Editing a nanobody against cofilin

The surface this nanobody covered on cofilin, a small actin-binding protein, was a patch of helices and loops with one strand among them, where acidic side chains surrounded a few hydrophobic ones. All structures here were predicted, and every binding outcome was computed from them rather than measured.

Target sequence: MSRSGVAVADESMKAFNDLKLGKKYKFVLYGLNDSKTEIIVKETSDAQDYDAFLEKLPEDDCLYAVYDFEYEIGGNEGKRSKIIFYTWSPDTAPVRAKMVYASSKDALRRALNGVSTDIQGTDFSEVAYESVLDRVSKGAGSH

Starting nanobody: EVQLVESGGGVVQPGGSLRLSCVASRITVSDYIMAWYRQTPGNQRDWLATIKRSGSTFYADSVKGRFTVSRDNAKNTVYLQMNSLRPEDTALYYCRDNRSPYWGQGTLVTVSS

Residues were numbered sequentially along each chain, not by an antibody scheme. At the start, binder I33, W47, T50 and F58 packed against target F124, while binder R53 and R99 formed salt bridges with target D49. Each candidate was made from the best design so far, called the template, and compared with it. All edits were to the binder.

The first candidate combined K52E and F58L in CDR2 with R99L in CDR3. K52 had hydrogen-bonded to the backbone of target E55 and L57, F58 had packed on target E59, W88 and F124, and R99 had paired with target D49. The set underperformed the template in the predictions and was dropped. No reliable pose emerged. Losing two positive charges and adding a negative one probably suited this acidic surface poorly, though no single edit could be blamed.

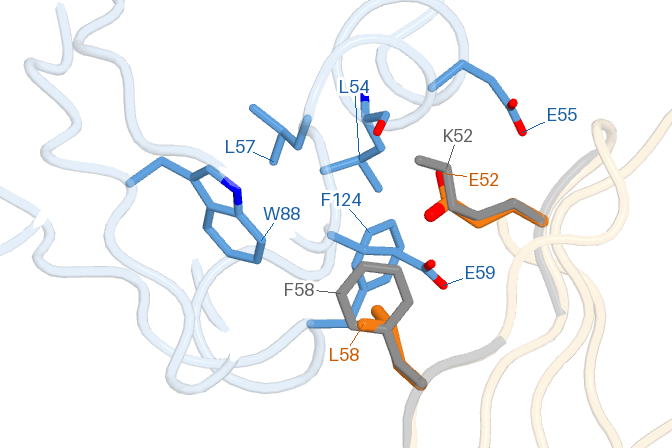
K52E and F58L laid onto the template's pose near target E55, L57, W88 and F124, with old side chains gray, new ones orange and target residues blue. In every panel, a dashed line is a polar contact in that particular model; the description keeps to bonds found in a majority of the models.

Next came I33L in CDR1, with S54T and S56Y in CDR2. I33 had rested on target D51, L54, E55 and F124, while the serines had only grazed target E55 and E59, respectively. Modelled binding dropped, and the template stayed. The complex could not be placed with confidence, leaving it unclear whether the reshaped side chain at 33 or the added bulk in CDR2 mattered.

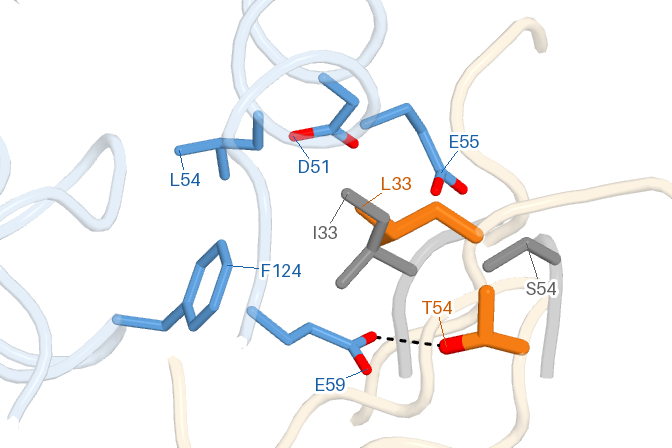
I33L and S54T near target D51, L54, E55, E59 and F124.

Another candidate carried I33P, S54E and T57N. Beside the packing of I33, S54 and T57 had made only glancing contact with target E55 and E59. Incorporating these edits greatly reduced predicted affinity, and none was kept. There was no dependable pose. Proline may have distorted CDR1, and glutamate may have been repelled by the target's acids.

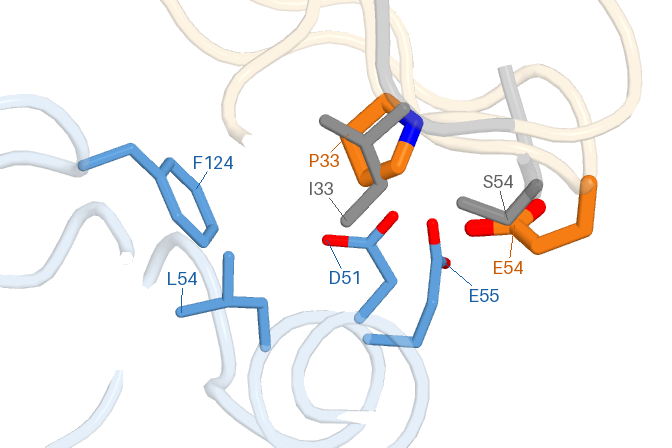
I33P and S54E near target D51, L54, E55 and F124.

R99Q was tested alone, replacing the arginine that had paired with target D49 and leaned on target D51. For this edit, computed binding was lower, so arginine stayed. The pose was uncertain. Glutamine could not form the salt bridge and apparently offered nothing in exchange.

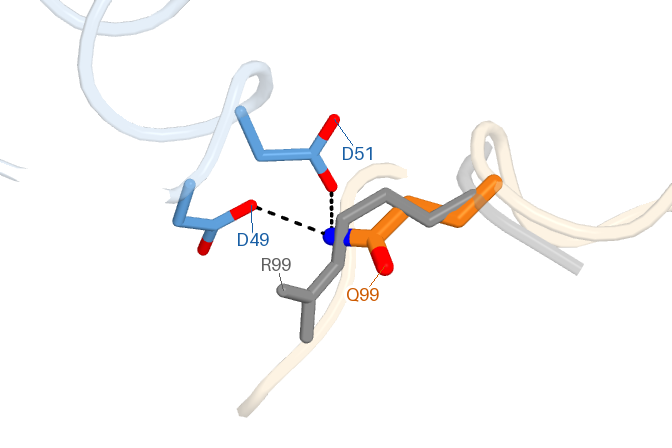
R99Q beside target D49 and D51.

K52L replaced the lysine that had packed on target E55 and bonded to the backbone of target E55 and L57. It outperformed the template in the predictions and became the new template. Leucine packed on target E55 and F124, and binder S54 gained a hydrogen bond to E55. A compact nonpolar side chain seemed to fit this spot better than a long charged one, even on an acidic target.

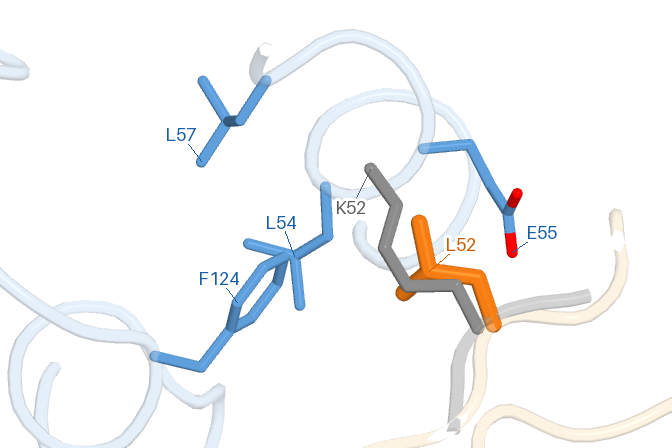
K52L among target L54, E55, L57 and F124.

I33P, R53Y and F58L were then tried together. I33 had packed on target D51, L54 and E55, R53 had formed salt bridges with target D49 and E55, and F58 had lain against target E59, W88 and F124. Modelled binding fell sharply, and the set was discarded. No trustworthy pose was found. Lost charge pairing, reduced packing and a constrained CDR1 were all plausible causes.

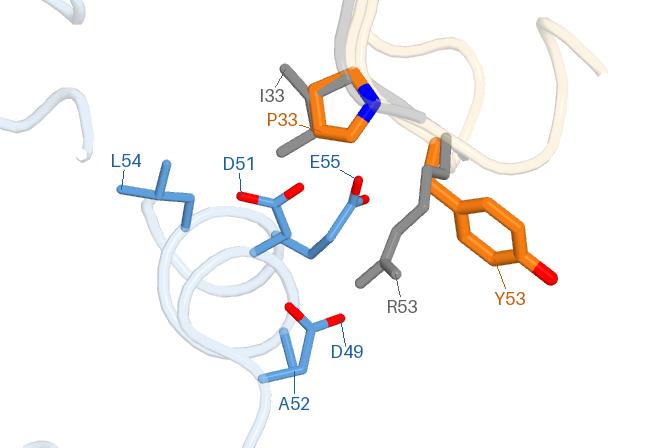
R53Y and I33P laid onto the template's pose near target D49, D51, L54 and E55.

The next set was R53K, F58M and Y59R, all in CDR2. R53 had bridged target D49 and E55, F58 had packed on target E59, W88 and F124, and Y59 had lacked any steady contact. Incorporating them greatly boosted predicted affinity, and all three entered the template. K53 formed salt bridges with target D49 and D51, M58 packed on target L57 and F124, and R59 made a salt bridge and a backbone hydrogen bond with target E59. Binder L52 lost contact with F124, while binder D61 now touched target T92 and no longer sat near the like charge of target D91. Better charge matching was a likely reason, but the credit belonged to the set.

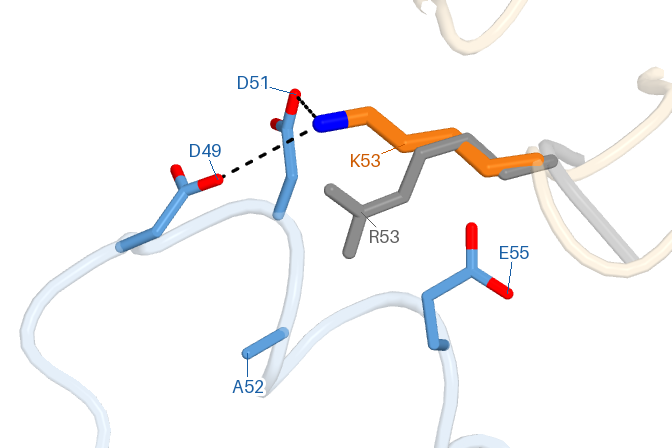
R53K near target D49, D51, A52 and E55.

L52Y, K53E and S54D changed a stretch that faced target E55. L52 had packed on it, S54 had hydrogen-bonded to it, and K53 had also paired with target D49 and D51. For these edits, computed binding was much lower, and the template stood. The binder adopted a different pose, with Y52 on target M1 and V100 and bonded to the backbone of target K36, E53 bonded to the backbone of target G5, and D54 against M1. Two new carboxylates had probably made the original acidic site unfavorable.

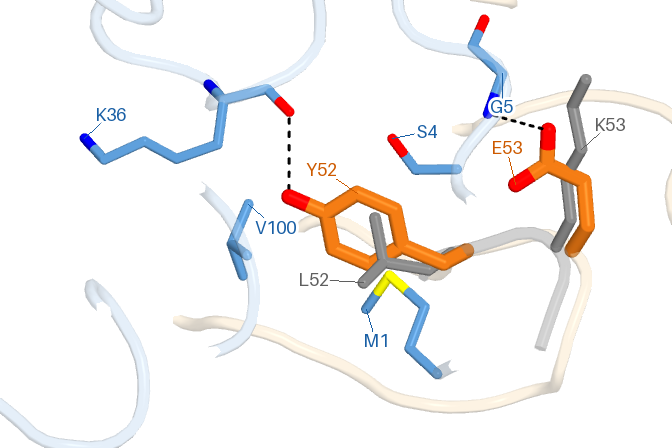
K53E and L52Y, with the old binder laid onto the new pose, near target M1, G5, K36 and V100.

T50S removed a methyl group from the CDR2 threonine that had packed on target F124. It underperformed the template by a wide predicted margin and was dropped. Serine hardly reached F124, and binder S54 lost its backbone hydrogen bond to target E55, although binder M58 gained contact with target W88. The methyl likely filled a small space against the aromatic ring.

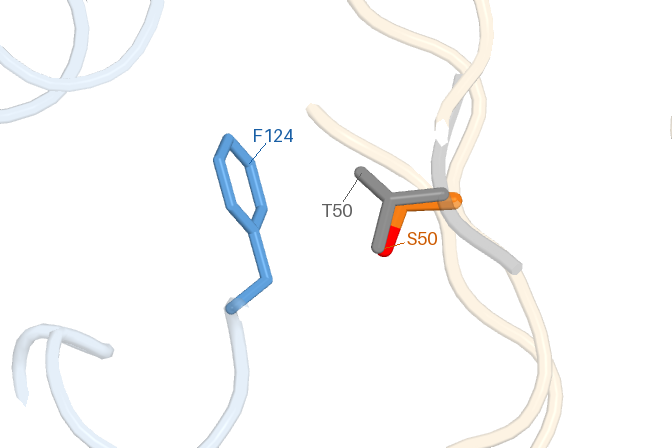
T50S beside target F124.

R99H was tried on an arginine that by then paired with target D49 and packed on target Y129. Modelled binding rose, and histidine was carried forward. H99 kept the Y129 contact and hydrogen-bonded to target D51. Binder N98 gained packing on target A128 and Y129 and a backbone-to-backbone hydrogen bond with target E130, while binder R59 lost its salt bridge. The compact ring may have let CDR3 settle closer, compensating for the lost pairing with D49 as glutamine, on an earlier template, had not.

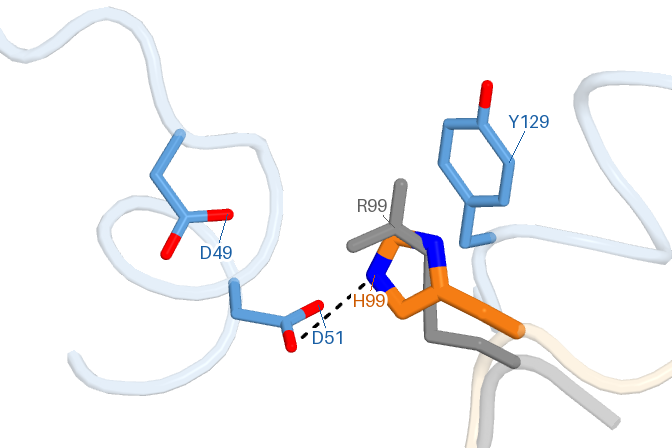
R99H near target D49, D51 and Y129.

T50I swapped the hydroxyl of the threonine resting on target F124 for a larger nonpolar group. Incorporating it greatly reduced predicted affinity, so threonine stayed. Isoleucine still packed on F124, but binder M58 no longer did, and binder N98 lost contact with target A128 and its bond to the backbone of target Y129. Binder D61 and K64 picked up contacts with target D91 and T92. The extra bulk probably shifted the binder on the surface.

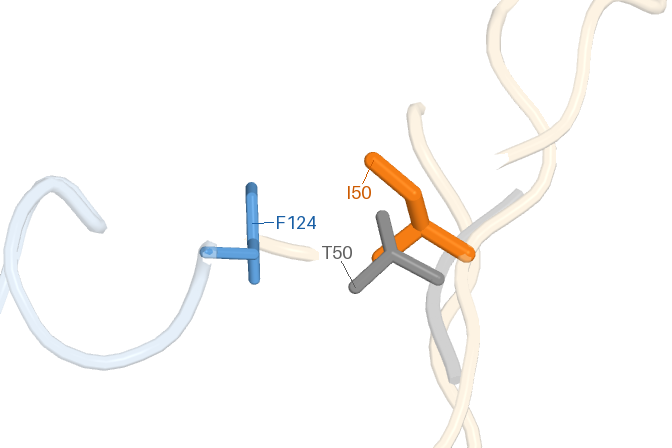
T50I beside target F124.

K53Y replaced the lysine that had paired with target D49 and D51. For this edit, computed binding was far lower, and lysine was retained. The model offered no convincing pose. Since both arginine and lysine had formed salt bridges from this position, the loss of positive charge was the simplest explanation.

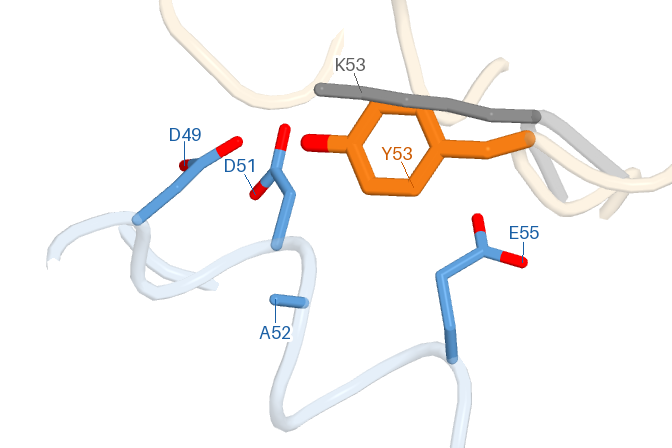
K53Y laid onto the template's pose near target D49, D51, A52 and E55.

S54R replaced the serine whose side chain and backbone had both hydrogen-bonded to target E55. It fell far short of the template in the predictions and was not kept. The pose was unresolved. A positive charge might have seemed apt beside a glutamate, but this position probably needed a small hydrogen-bond donor at close range.

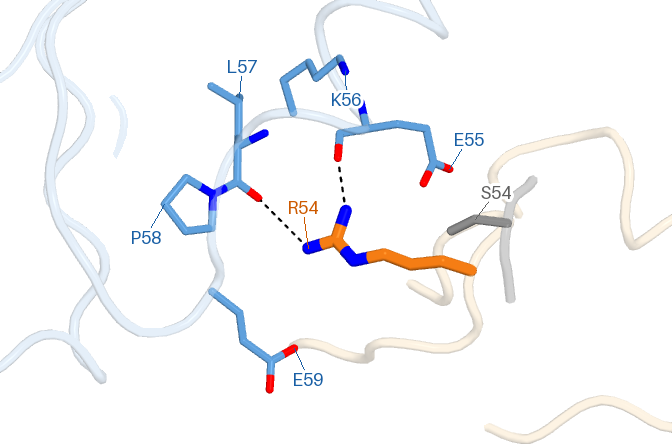
S54R near target E55, K56, L57, P58 and E59.

M58V was tried on the methionine that now lay across target L57, E59, W88 and F124. Modelled binding dropped steeply, and methionine stayed. Valine touched only E59 and F124, and binder I33, W47 and T50 all lost their packing on F124. The short, branched side chain apparently could not span the patch, loosening the whole cluster.

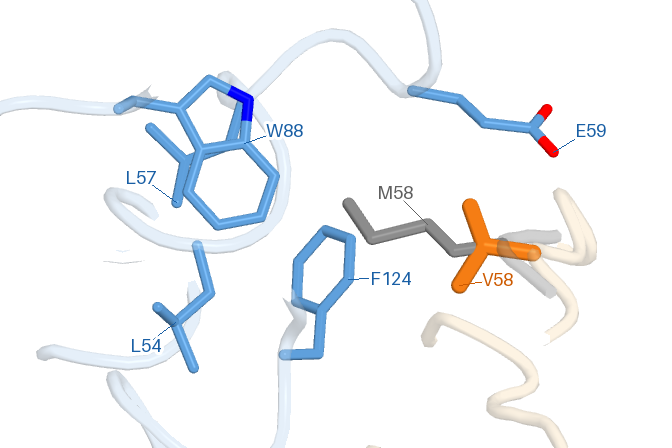
M58V among target L54, L57, E59, W88 and F124.

S54D put an acid in place of the serine bonded to target E55. Incorporating it greatly reduced predicted affinity, and the template was unchanged. No pose could be trusted. Aspartate would have lost the hydroxyl donor and faced a like charge. With both charges disfavored here, serine's size and hydroxyl seemed to be what mattered.

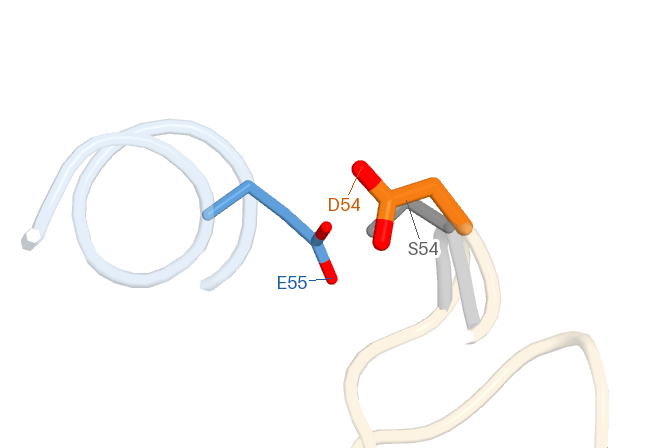
S54D laid onto the template's pose beside target E55.

T50L placed leucine where threonine had packed on target F124. For this edit, computed binding was much lower, and it was discarded. Leucine kept that contact and binder R96 gained a salt bridge with target E130, but binder W47 lost target S125, binder N98 lost F124, and binder S54 lost its backbone bond to target E55. With one smaller and two larger replacements disfavored, the space appeared closely matched to threonine.

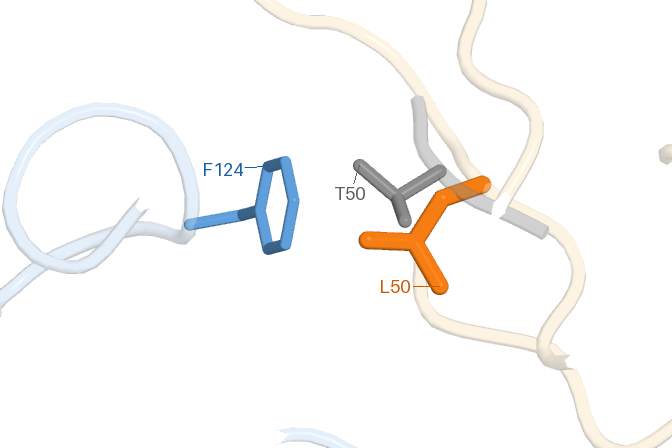
T50L beside target F124.

S100I changed a CDR3 serine that had only brushed target E130. It underperformed the template in the predictions, so serine stayed. Isoleucine was just as remote from E130, while binder N98 lost its packing on target A128 and Y129 and its backbone bond with E130. The effect was probably indirect, through the shape of the loop.

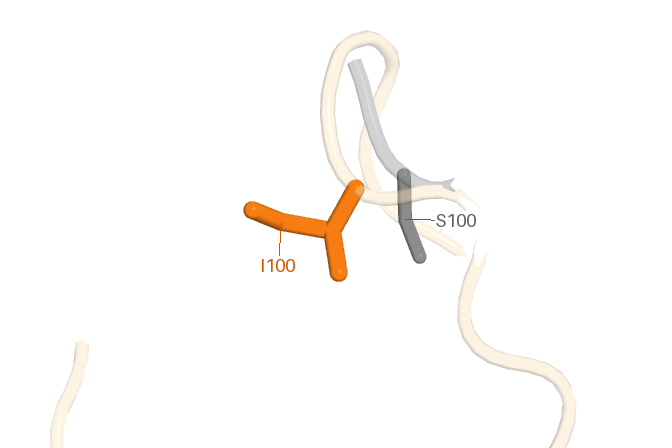
S100I, with no target residue close enough to be drawn.

H99K, S100G and P101K were tried together in CDR3. H99 had bonded to target D51 and packed on target Y129, S100 had grazed target E130, and P101 had packed on E130. Modelled binding dropped, and the set was not kept. K99 paired with target D49 and still touched Y129, G100 stayed marginal, and K101 found no steady partner. Binder N98 lost target F124 and A128, and binder K64 lost its salt bridge with target D60. Adding glycine and removing proline may have loosened the loop, though the edits could not be separated.

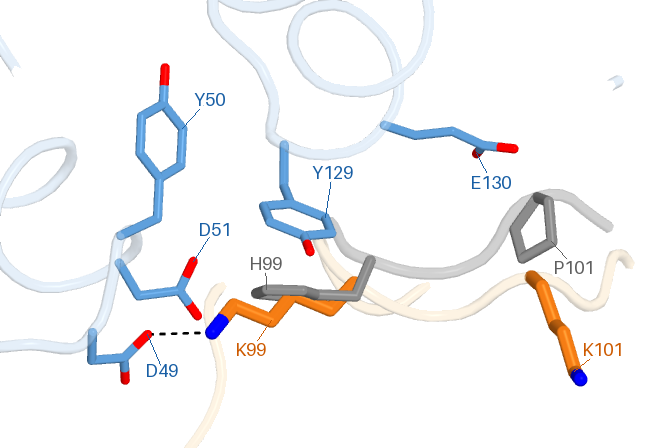
H99K and P101K near target D49, D51, Y129 and E130.

The best design carried K52L, R53K, F58M, Y59R and R99H. Its predicted binding was far better than that of the start, and its interface was modelled with confidence.

Final nanobody: EVQLVESGGGVVQPGGSLRLSCVASRITVSDYIMAWYRQTPGNQRDWLATILKSGSTMRADSVKGRFTVSRDNAKNTVYLQMNSLRPEDTALYYCRDNHSPYWGQGTLVTVSS

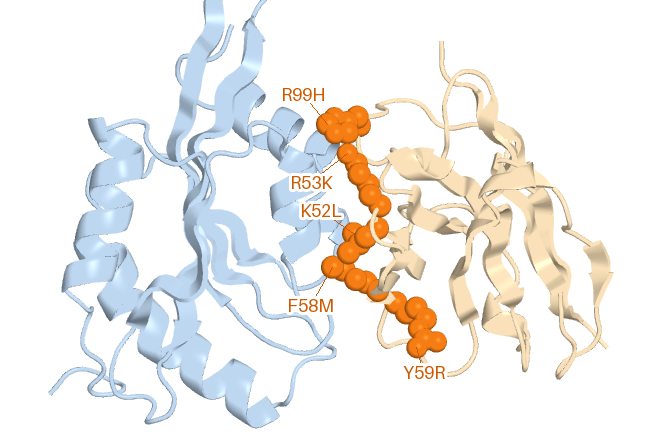
The final complex, with the target pale blue, the binder pale orange and the side chains that differ from the start as orange spheres.

The predictions favored a binder that enclosed target F124 with closely fitted side chains: I33, W47, threonine at 50, and a long nonpolar residue at 58, where methionine also reached target L57 and W88. Along the acidic edge, they favored a positive charge at 53 for target D49 and D51, with leucine at 52 and serine at 54 against target E55. Binder R59 bonded to target E59 through its backbone, though its own benefit was never isolated. In CDR3, they favored histidine at 99 against target D51 and Y129, in a loop that kept N98 close to target A128, Y129 and E130.

The predictions disfavored acids at binder positions 52 to 54, tyrosine at 53, a smaller or larger side chain at 50, valine at 58 and isoleucine at 100. Every set that changed I33 also fared worse. Positive charge was favored only in particular places: arginine at 54 lowered predicted binding, while replacing the basic residues at 52 and 99 with leucine and histidine raised it.